The target is a chalcone isomerase domain-containing protein from Aliivibrio.

Target sequence: MAKRINTLILAGLLITSSVQSAPLSGLESSGKSELTWYLISVYQAQLFTSSGQFTYGEYPQALEIEYYRNISKENLIKATKDQWQKQAINHPDLNSWLEQLENVFPDVKPEDKLVFTIDENGTNAFFLNNKPIGSIANSDFSQLFLDIWVSEKTTYPDLRLELIGAE

Starting minibinder, the first reference: MSLKEKALELVEEIIEKVKDKDPEAADELQFIYDMVKGAPEDDTEEFEEILADLKKYYEEISQ

This is the structural model for those sequences.
């Protein structure tokens, strides 16, 4: 039986394995930064846009966070709430969004990658290690969540400048 | 005491020392407290690293 392996054609397809992960496909990095508190490294963040140039409110955009520490889902949600409070964000759905995040956010461990995407229509999605884990059906959520890192009101001004490519 | 409990006690002590003078630092230290409290008990190397970093910071802020 001729078992002429078409592997050499499939091997050519395997060479394409160098492509960017699916949630970031077609996007370019605008910048990369690391969050460190009191010598304790927490995570690395990288921002992506269509061109690699950041313009506030222009989609698609994505944020990838690679964690260095164990952080519980409860603490990820608490951090989100605290950051919105520090930015004086006032939206009628904030509490509803925090409740919905209990079904979206995972516990994270070192080397976990959490990716948040906003498509050209303002629709968001969350991915853990390239697997979709949920979304919040509200485009206001999309920008207000990303604002934790990219708003001029961020509590992380140096991190923001590195992510958007201004440093 | 476990290394986790030692780290939690040191974070609390540092928070008390700084909260009136640097409330932003106290907020960041509270997140570190919550992170340590939620971490698996058996990750002793992580707690040793955190404890060493906290001790260094505590020495820097002590007069």
């Amino acid at each position: 039986m001729a078992k002429r392996i078409n592997t050499l054609i499939l091997a050519g397809l395997l060479i394409t394995s160098s492509v960017q992960s699916a949630p970031l496909s077609g996007l370019e990095s605008s910048g990369k930064s690391e969050l460190t508190w009191y010598l304790i490294s927490v995570y690395q963040a990288q921002l992506f846009t269509s061109s690699g140039q950041f313009t506030y409110g222009e989609y698609p955009q994505a944020l990838e966070i690679e964690y260095y520490r164990n952080i519980s889902k409860e603490n990820l949600i608490k951090a989100t709430k605290d950051q919105w409070q520090k930015q004086a964000i006032n939206h009628p759905d904030l509490n509803s969004w925090l409740e919905q995040l209990e079904n979206v956010f995972p516990d994270v461990k070192p080397e976990d990658k959490l990716v948040f995407t906003i498509d050209e229509n303002g629709t968001n999605a969350f991915f853990l290690n390239n697997k979709p884990i949920g979304s919040i059906a509200n485009s206001d959520f999309s920008q207000l969540f990303l604002d934790i890192w990219v708003s001029e009101k961020t509590t992380y001004p140096d991190l923001r400048l590195e992510l958007i490519g201004a440093e | 005491m476990s290394l986790k409990e030692k780290a939690l006690e040191l974070v609390e002590e540092i928070i008390e020392k700084v909260k009136d003078k640097d409330p932003e630092a106290a907020d960041e230290l509270q997140f570190i407290y919550d992170m340590v409290k939620g971490a698996p008990e058996d990750d002793t190397e992580e707690f040793e690293e955190i404890l060493a970093d906290l001790k260094k910071y505590y020495e820097e802020i002590s007069q």

All structures and binding outcomes here are computed predictions, not laboratory measurements.

## Trial 1

Would swapping the binder's A to L at position 25, M to L at 35 and Y to K at 58 be a gain or a loss for binding?

Result: A large predicted loss. In the reference, M35 on helix 2 rests against target R69 and I71, A25 grazes target Y38, and Y58 has no steady partner. The variant cannot be placed reliably on the target, and no single swap can be blamed.

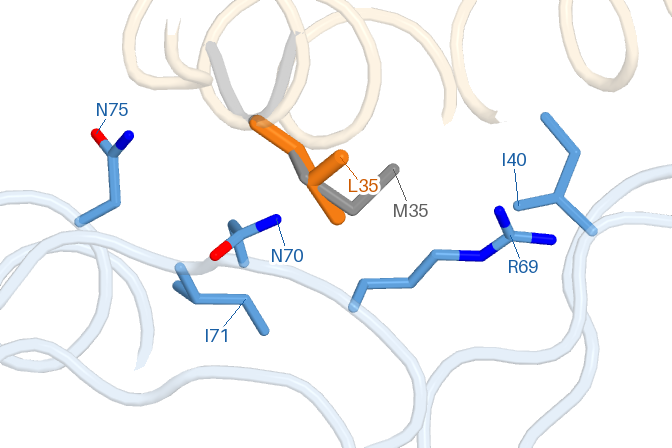
M to L at position 35, overlaid on the earlier pose, with the old side chain gray, the new one orange and target residues including R69 and I71 blue. Throughout, dashed lines are the polar contacts of just the one model drawn; the discussion ignores those that don't recur across predictions.

## Trial 2

In which direction does M to Y at binder position 35 shift affinity?

Result: Downward; predicted affinity drops sharply. No dependable binding arrangement emerges. Flexible methionine may fit beside target R69 and I71 in a way that a broad, rigid ring cannot.

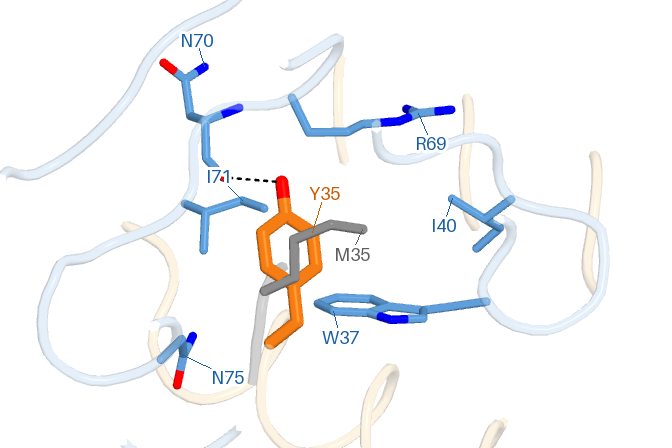
M to Y at position 35, with target W37, R69 and I71.

## Trial 3

Would a binder with E to K at position 28, Q to E at 30 and I to T at 32, all on helix 2, bind better or worse than the reference?

Result: Neither; it is predicted to bind about the same. K28 still meets target W37 but trades target Y38 for Y156. T32 replaces nonpolar contacts with target W37 and I40 with a hydrogen bond to the W37 backbone, while position 30 stays unengaged. Binder F31 and M35 gain contacts as those with target L39 fade, so the changes may cancel. The swaps are not kept.

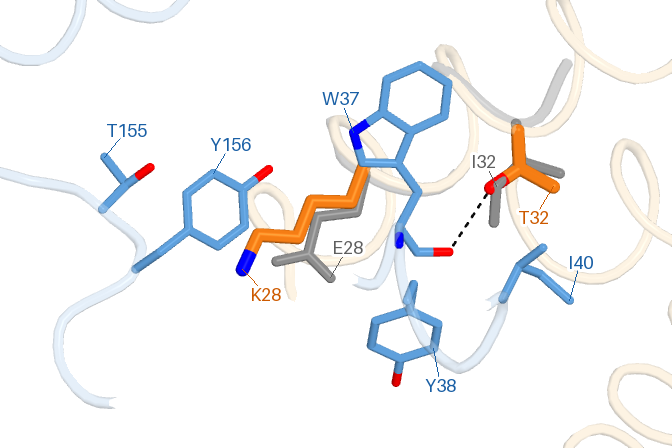
E to K at position 28 and I to T at 32, with target W37, Y38, I40 and Y156.

## Trial 4

How do the binder swaps E to D at position 28, M to F at 35 and E to A at 48 change binding?

Result: They are predicted to erode it. E28 originally lies against target W37 and Y38, and E48 has no steady partner. The variant's placement is uncertain. Another ring at position 35 is a plausible cause, though this trial does not isolate it.

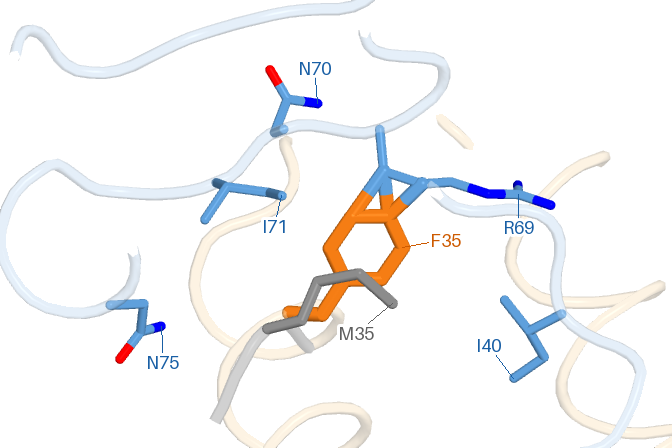
M to F at position 35, with target I40, R69 and I71.

## Trial 5

Would A to V at position 7, E to D at 28 and P to D at 40 be a gain or a loss for the binder?

Result: Neither one, by prediction, so the reference stands. Position 7 on helix 1 stays out of the interface. The shorter D28 only brushes target W37 and K86, and loop residue D40 loses proline's contact with target N70. These thinner contacts do not explain the unchanged outcome.

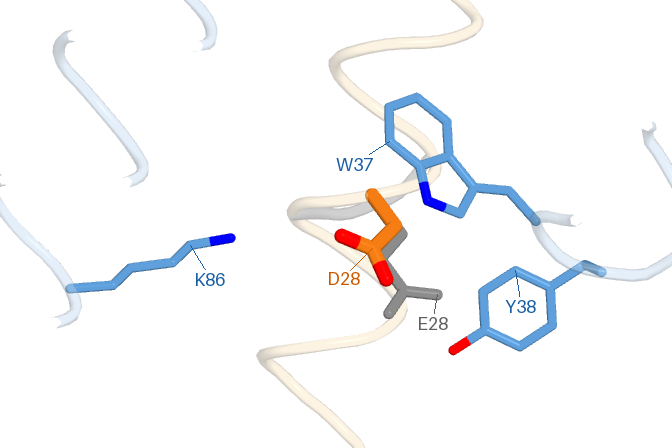
E to D at position 28, with target W37, Y38 and K86.

## Trial 6

Which way does affinity move with the binder swaps I to L at position 32, E to F at 46 and Y to M at 57?

Result: Neither direction; computed affinity is about unchanged. L32 keeps target W37 but loses I40. On helix 3, F46 gives up glutamate's contact with target R69 and hydrogen bond to N70, while M57 reaches target L39 and I40 as well as Y38. The binder shifts, and methionine's wider nonpolar contact may offset the losses. Nothing carries forward.

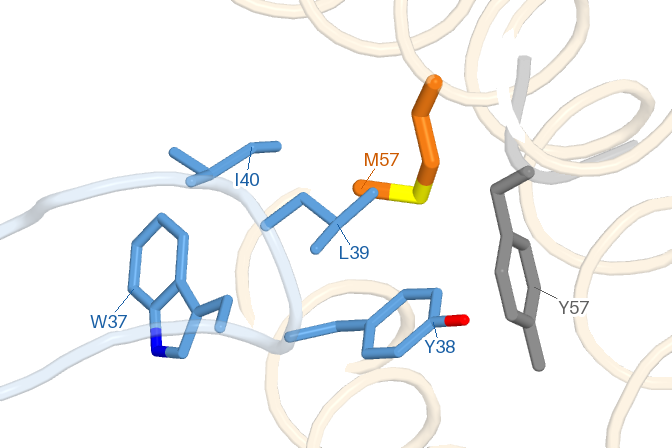
Y to M at position 57, with target Y38, L39 and I40.

## Trial 7

Would a binder with E to Y at position 28, I to G at 32 and D to S at 34 bind better or worse than the reference?

Result: Far worse, as modelled, with no trustworthy placement. Glycine removes the side chain that covers target W37 and I40 and may loosen helix 2. Serine cannot reproduce the salt bridge from D34 to target K78, and tyrosine adds bulk near target W37. Any of these could contribute.

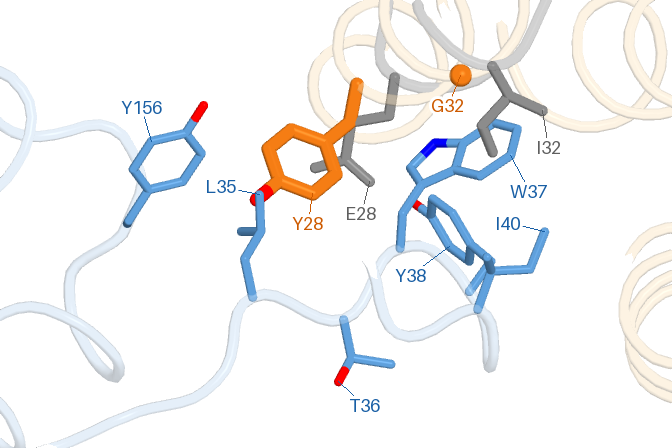
E to Y at position 28 and I to G at 32, with target W37, Y38 and I40.

## Trial 8

What does A to Q at position 39, in the binder's loop, do to binding?

Result: It leaves predicted binding about as is. Alanine hardly reaches target N70, whereas glutamine's longer amide hydrogen bonds to both its side chain and backbone. Binder P40 loses its own contact with that residue, perhaps cancelling the benefit. The reference retains alanine.

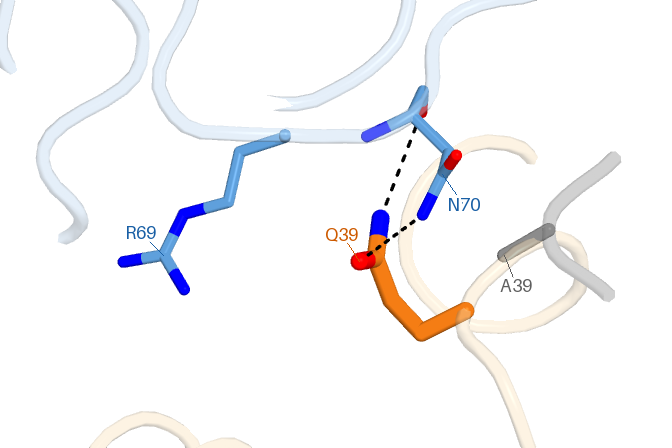
A to Q at position 39, with target R69 and N70.

## Trial 9

Would P to A at binder position 40 be a gain or a loss for binding?

Result: A predicted loss. Proline sits against target N70, and alanine makes no lasting contact. Yet aspartate loses the same contact in trial 5, alongside other swaps, at no overall cost. The contact alone is therefore an incomplete explanation, and the loop's preferred shape may matter.

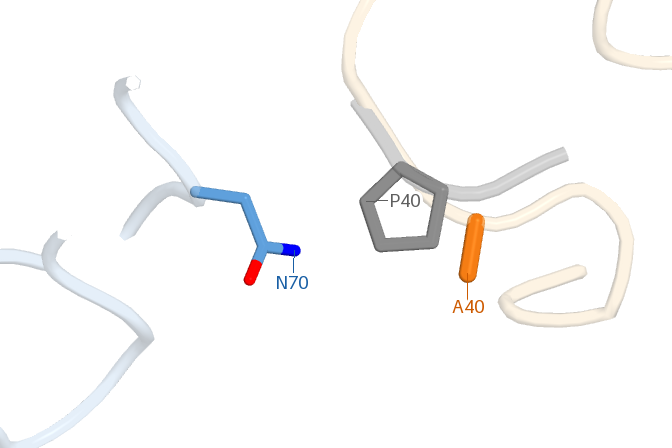
P to A at position 40, with target N70.

## Trial 10

In which direction does A to K at binder position 39 shift affinity?

Result: Downward; affinity is expected to drop. Alanine just grazes target N70, and the lysine variant has no reliable placement. Since neutral glutamine is tolerated on this reference, positive charge near target R69 may be the difficulty.

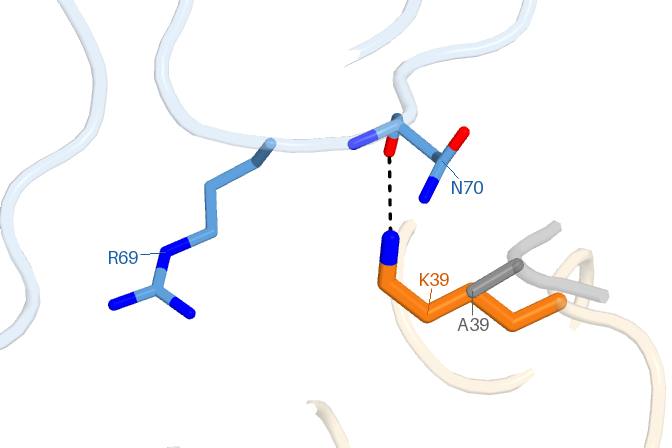
A to K at position 39, with target R69 and N70.

## Trial 11

Would a binder with E to N at position 9 bind better or worse than the reference?

Result: Neither; the prediction is about the same. This helix 1 position has no steady target contact before or after, which probably explains why removing its charge matters little. The swap is not kept.

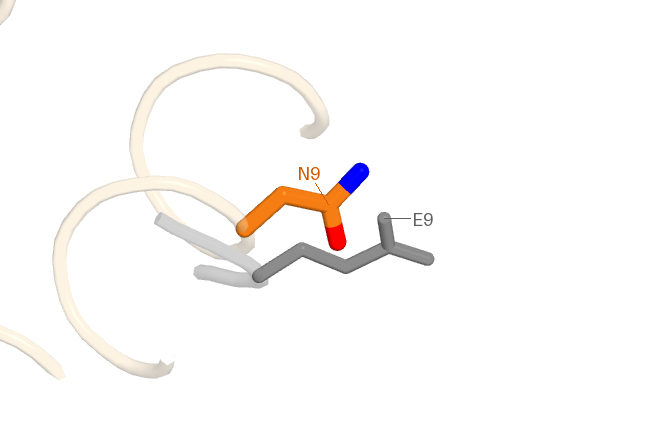
E to N at position 9, with no target residue near enough to draw.

## Trial 12

How does F to Y at position 31, on the binder's helix 2, change binding?

Result: It boosts predicted binding. The ring stays against target W37 and A79, and now also meets target D82 and hydrogen bonds to Q83. Tyrosine's hydroxyl seems to suit the polar rim of this nonpolar patch. Elsewhere, binder I14 and M35 gain contacts with target Y38 and W37 respectively, and binder E28 bonds to the target Y38 backbone, though contacts with target L39 are lost. This variant becomes the reference.

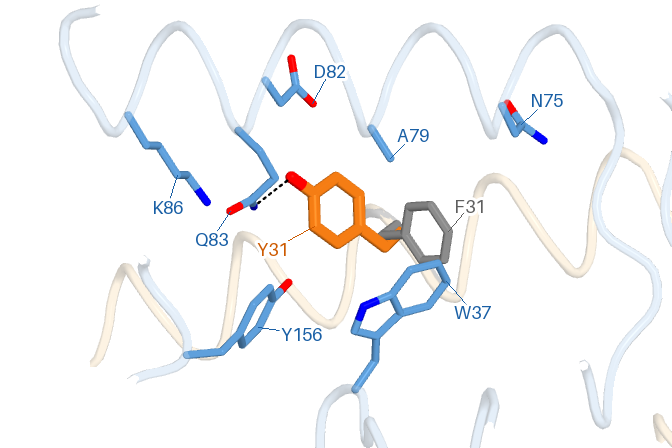
F to Y at position 31, with target W37, A79, D82 and Q83.

## Trial 13

Would A to E at position 25, L to G at 29 and I to V at 32 be a gain or a loss for the binder?

Result: A loss in computed binding. E25 adds contacts with target W37 and V32 keeps isoleucine's partners, but G29 loses leucine's hold on target Y38. The binder shifts, so that target W37 meets helix 1 and parts from binder Y31. Glycine may leave a gap or weaken helix 2, though its effect is not isolated.

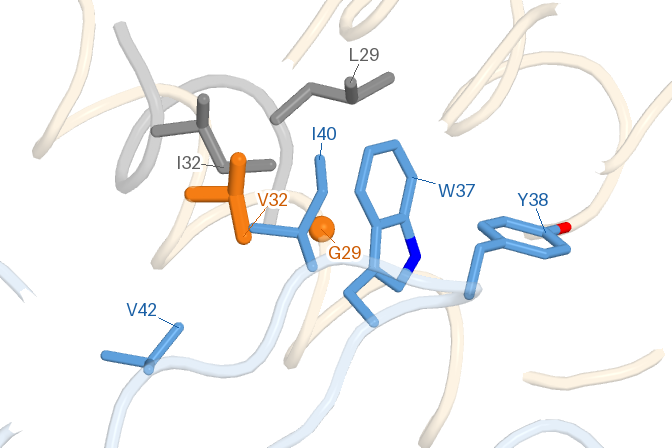
I to V at position 32 and L to G at 29, with target W37, Y38 and I40.

## Trial 14

With Y31 in the binder, which way does A to Q at position 39 shift affinity?

Result: Downward; modelled affinity drops. Unlike alanine here, glutamine touches target N70, but without the hydrogen bonds of trial 8. Binder E49 loses its salt bridge to target R69, and binder I14 leaves target Y38. These losses may outweigh a new hydrogen bond from Y31 to target D82. A swap tolerated on one reference can be costly on another.

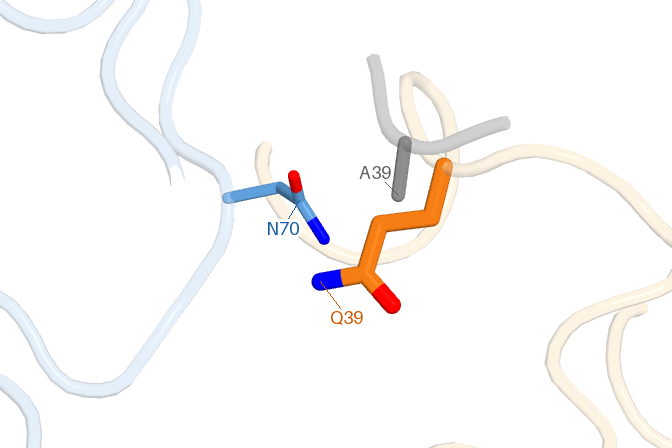
A to Q at position 39, with target N70.

## Trial 15

Would a binder with A to L at position 25, A to Q at 39 and E to F at 46 bind better or worse than the reference?

Result: Far worse, by prediction. The binder shifts, and L25 loses alanine's contact with target Y38. Q39 engages target R69 and N70, but F46, though still beside R69, cannot make glutamate's salt bridge to it or hydrogen bond to N70. The bridge from binder D27 to target K86 also breaks. Losing these polar links plausibly contributes.

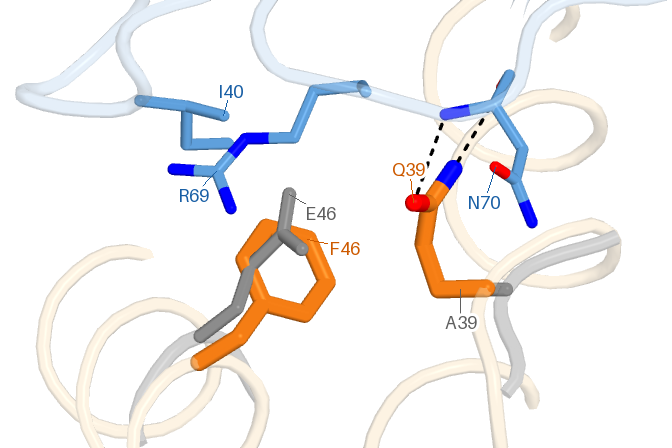
E to F at position 46 and A to Q at 39, with the old binder overlaid on the new pose beside target I40, R69 and N70.

## Trial 16

What do the binder swaps Y to F at position 31, E to Q at 46 and I to Y at 50 do to binding?

Result: They greatly boost predicted binding. On helix 3, isoleucine scarcely reaches target I40 and R69, whereas Y50 lies against both; an aromatic ring suits a nonpolar neighbour and arginine's flat end alike. Q46 loses the salt bridge to target R69 but still touches it and hydrogen bonds to target N70. As the binder shifts, F31 keeps target W37 and A79 and exchanges D82 and Q83 for I71 and N75. Y50 is an appealing explanation, but no variant tests it alone. All three swaps enter the new reference.

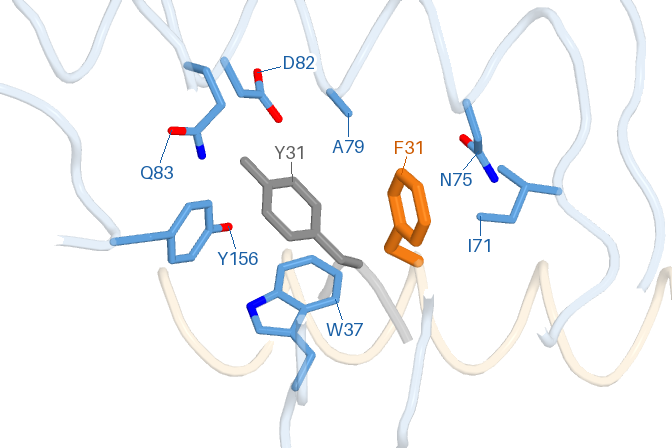
Y to F at position 31, with target W37, I71, N75 and A79.

## Trial 17

Would D to K at position 27, Q to F at 46 and Y to L at 50 be a gain or a loss for the binder?

Result: A large loss in predicted binding. K27 removes a like-charge pairing with target D82 but also a salt bridge to target K78. F46 forfeits the hydrogen bond to target N70, and L50 reaches target I40 but not R69. Binder E28 and F31 lose contacts too, suggesting damage across both helices.

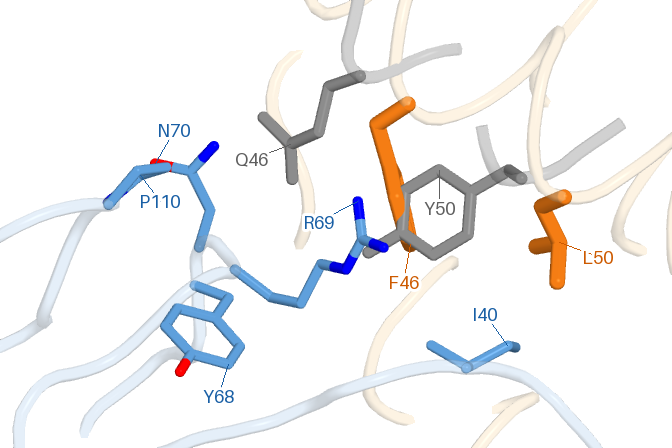
Q to F at position 46 and Y to L at 50, with target I40, R69 and N70.

## Trial 18

In which direction do the binder swaps A to T at position 25, I to F at 32 and Y to Q at 50 shift affinity?

Result: Downward; computed affinity falls steeply, and no convincing complex emerges. Threonine may crowd target Y38, phenylalanine may overfill isoleucine's place by target W37 and I40, and glutamine removes the ring beside target I40 and R69. Their effects cannot be separated.

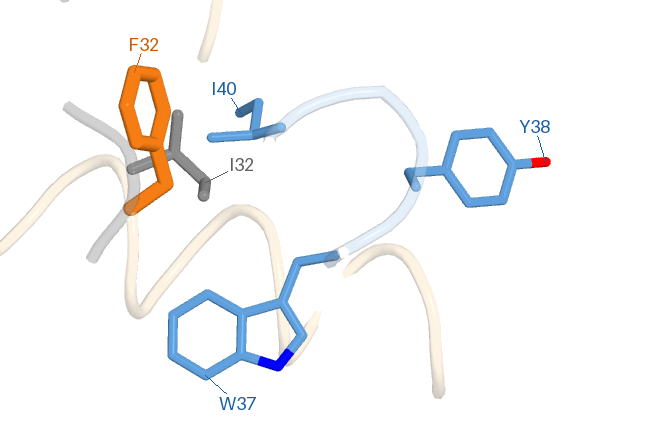
I to F at position 32, with target W37, Y38 and I40.

## What the target wants

The best design overall comes from trial 16: MSLKEKALELVEEIIEKVKDKDPEAADELQFIYDMVKGAPEDDTEQFEEYLADLKKYYEEISQ

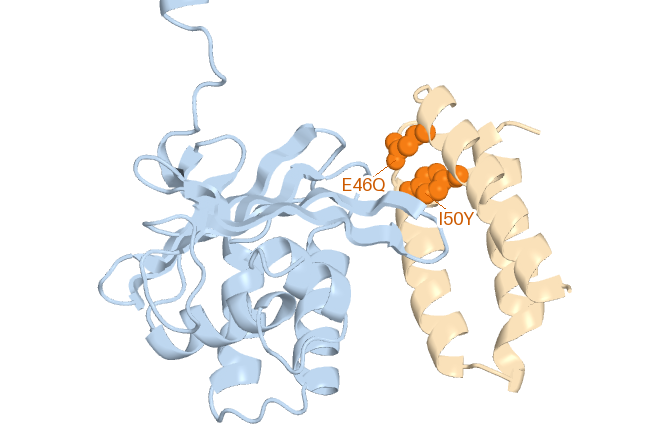
The final complex, with the target pale blue, the binder pale orange and side chains that differ from the start as orange spheres.

This design is predicted to bind far better than the start. Because position 31 returns to phenylalanine, its only net swaps are E to Q at position 46 and I to Y at 50.

On binder helix 2, the predictions favor an aromatic ring at 31 against target W37 and A79, a medium-sized side chain at 32 by target W37 and I40, and methionine at 35 against target V42, R69 and I71. Binder A25 and L29 offer nonpolar surface to target Y38. Around this core, acidic binder residues 24, 27 and 28 pair with target K78 and K86, although 28 tolerates some change.

On helix 3, they favor tyrosine at 50 over target I40 and R69, together with glutamine at 46 bonding to target N70. Binder E49 pairs with target R69, and binder Y57 covers target Y38 and L39.

The predictions argue against tyrosine at binder position 35, lysine at 39 and alanine at 40. Less certainly, because the swaps come in groups, they disfavor other replacements at 35, glycine at 29 or 32, phenylalanine at 32, larger residues at 25 and removal of the ring at 50.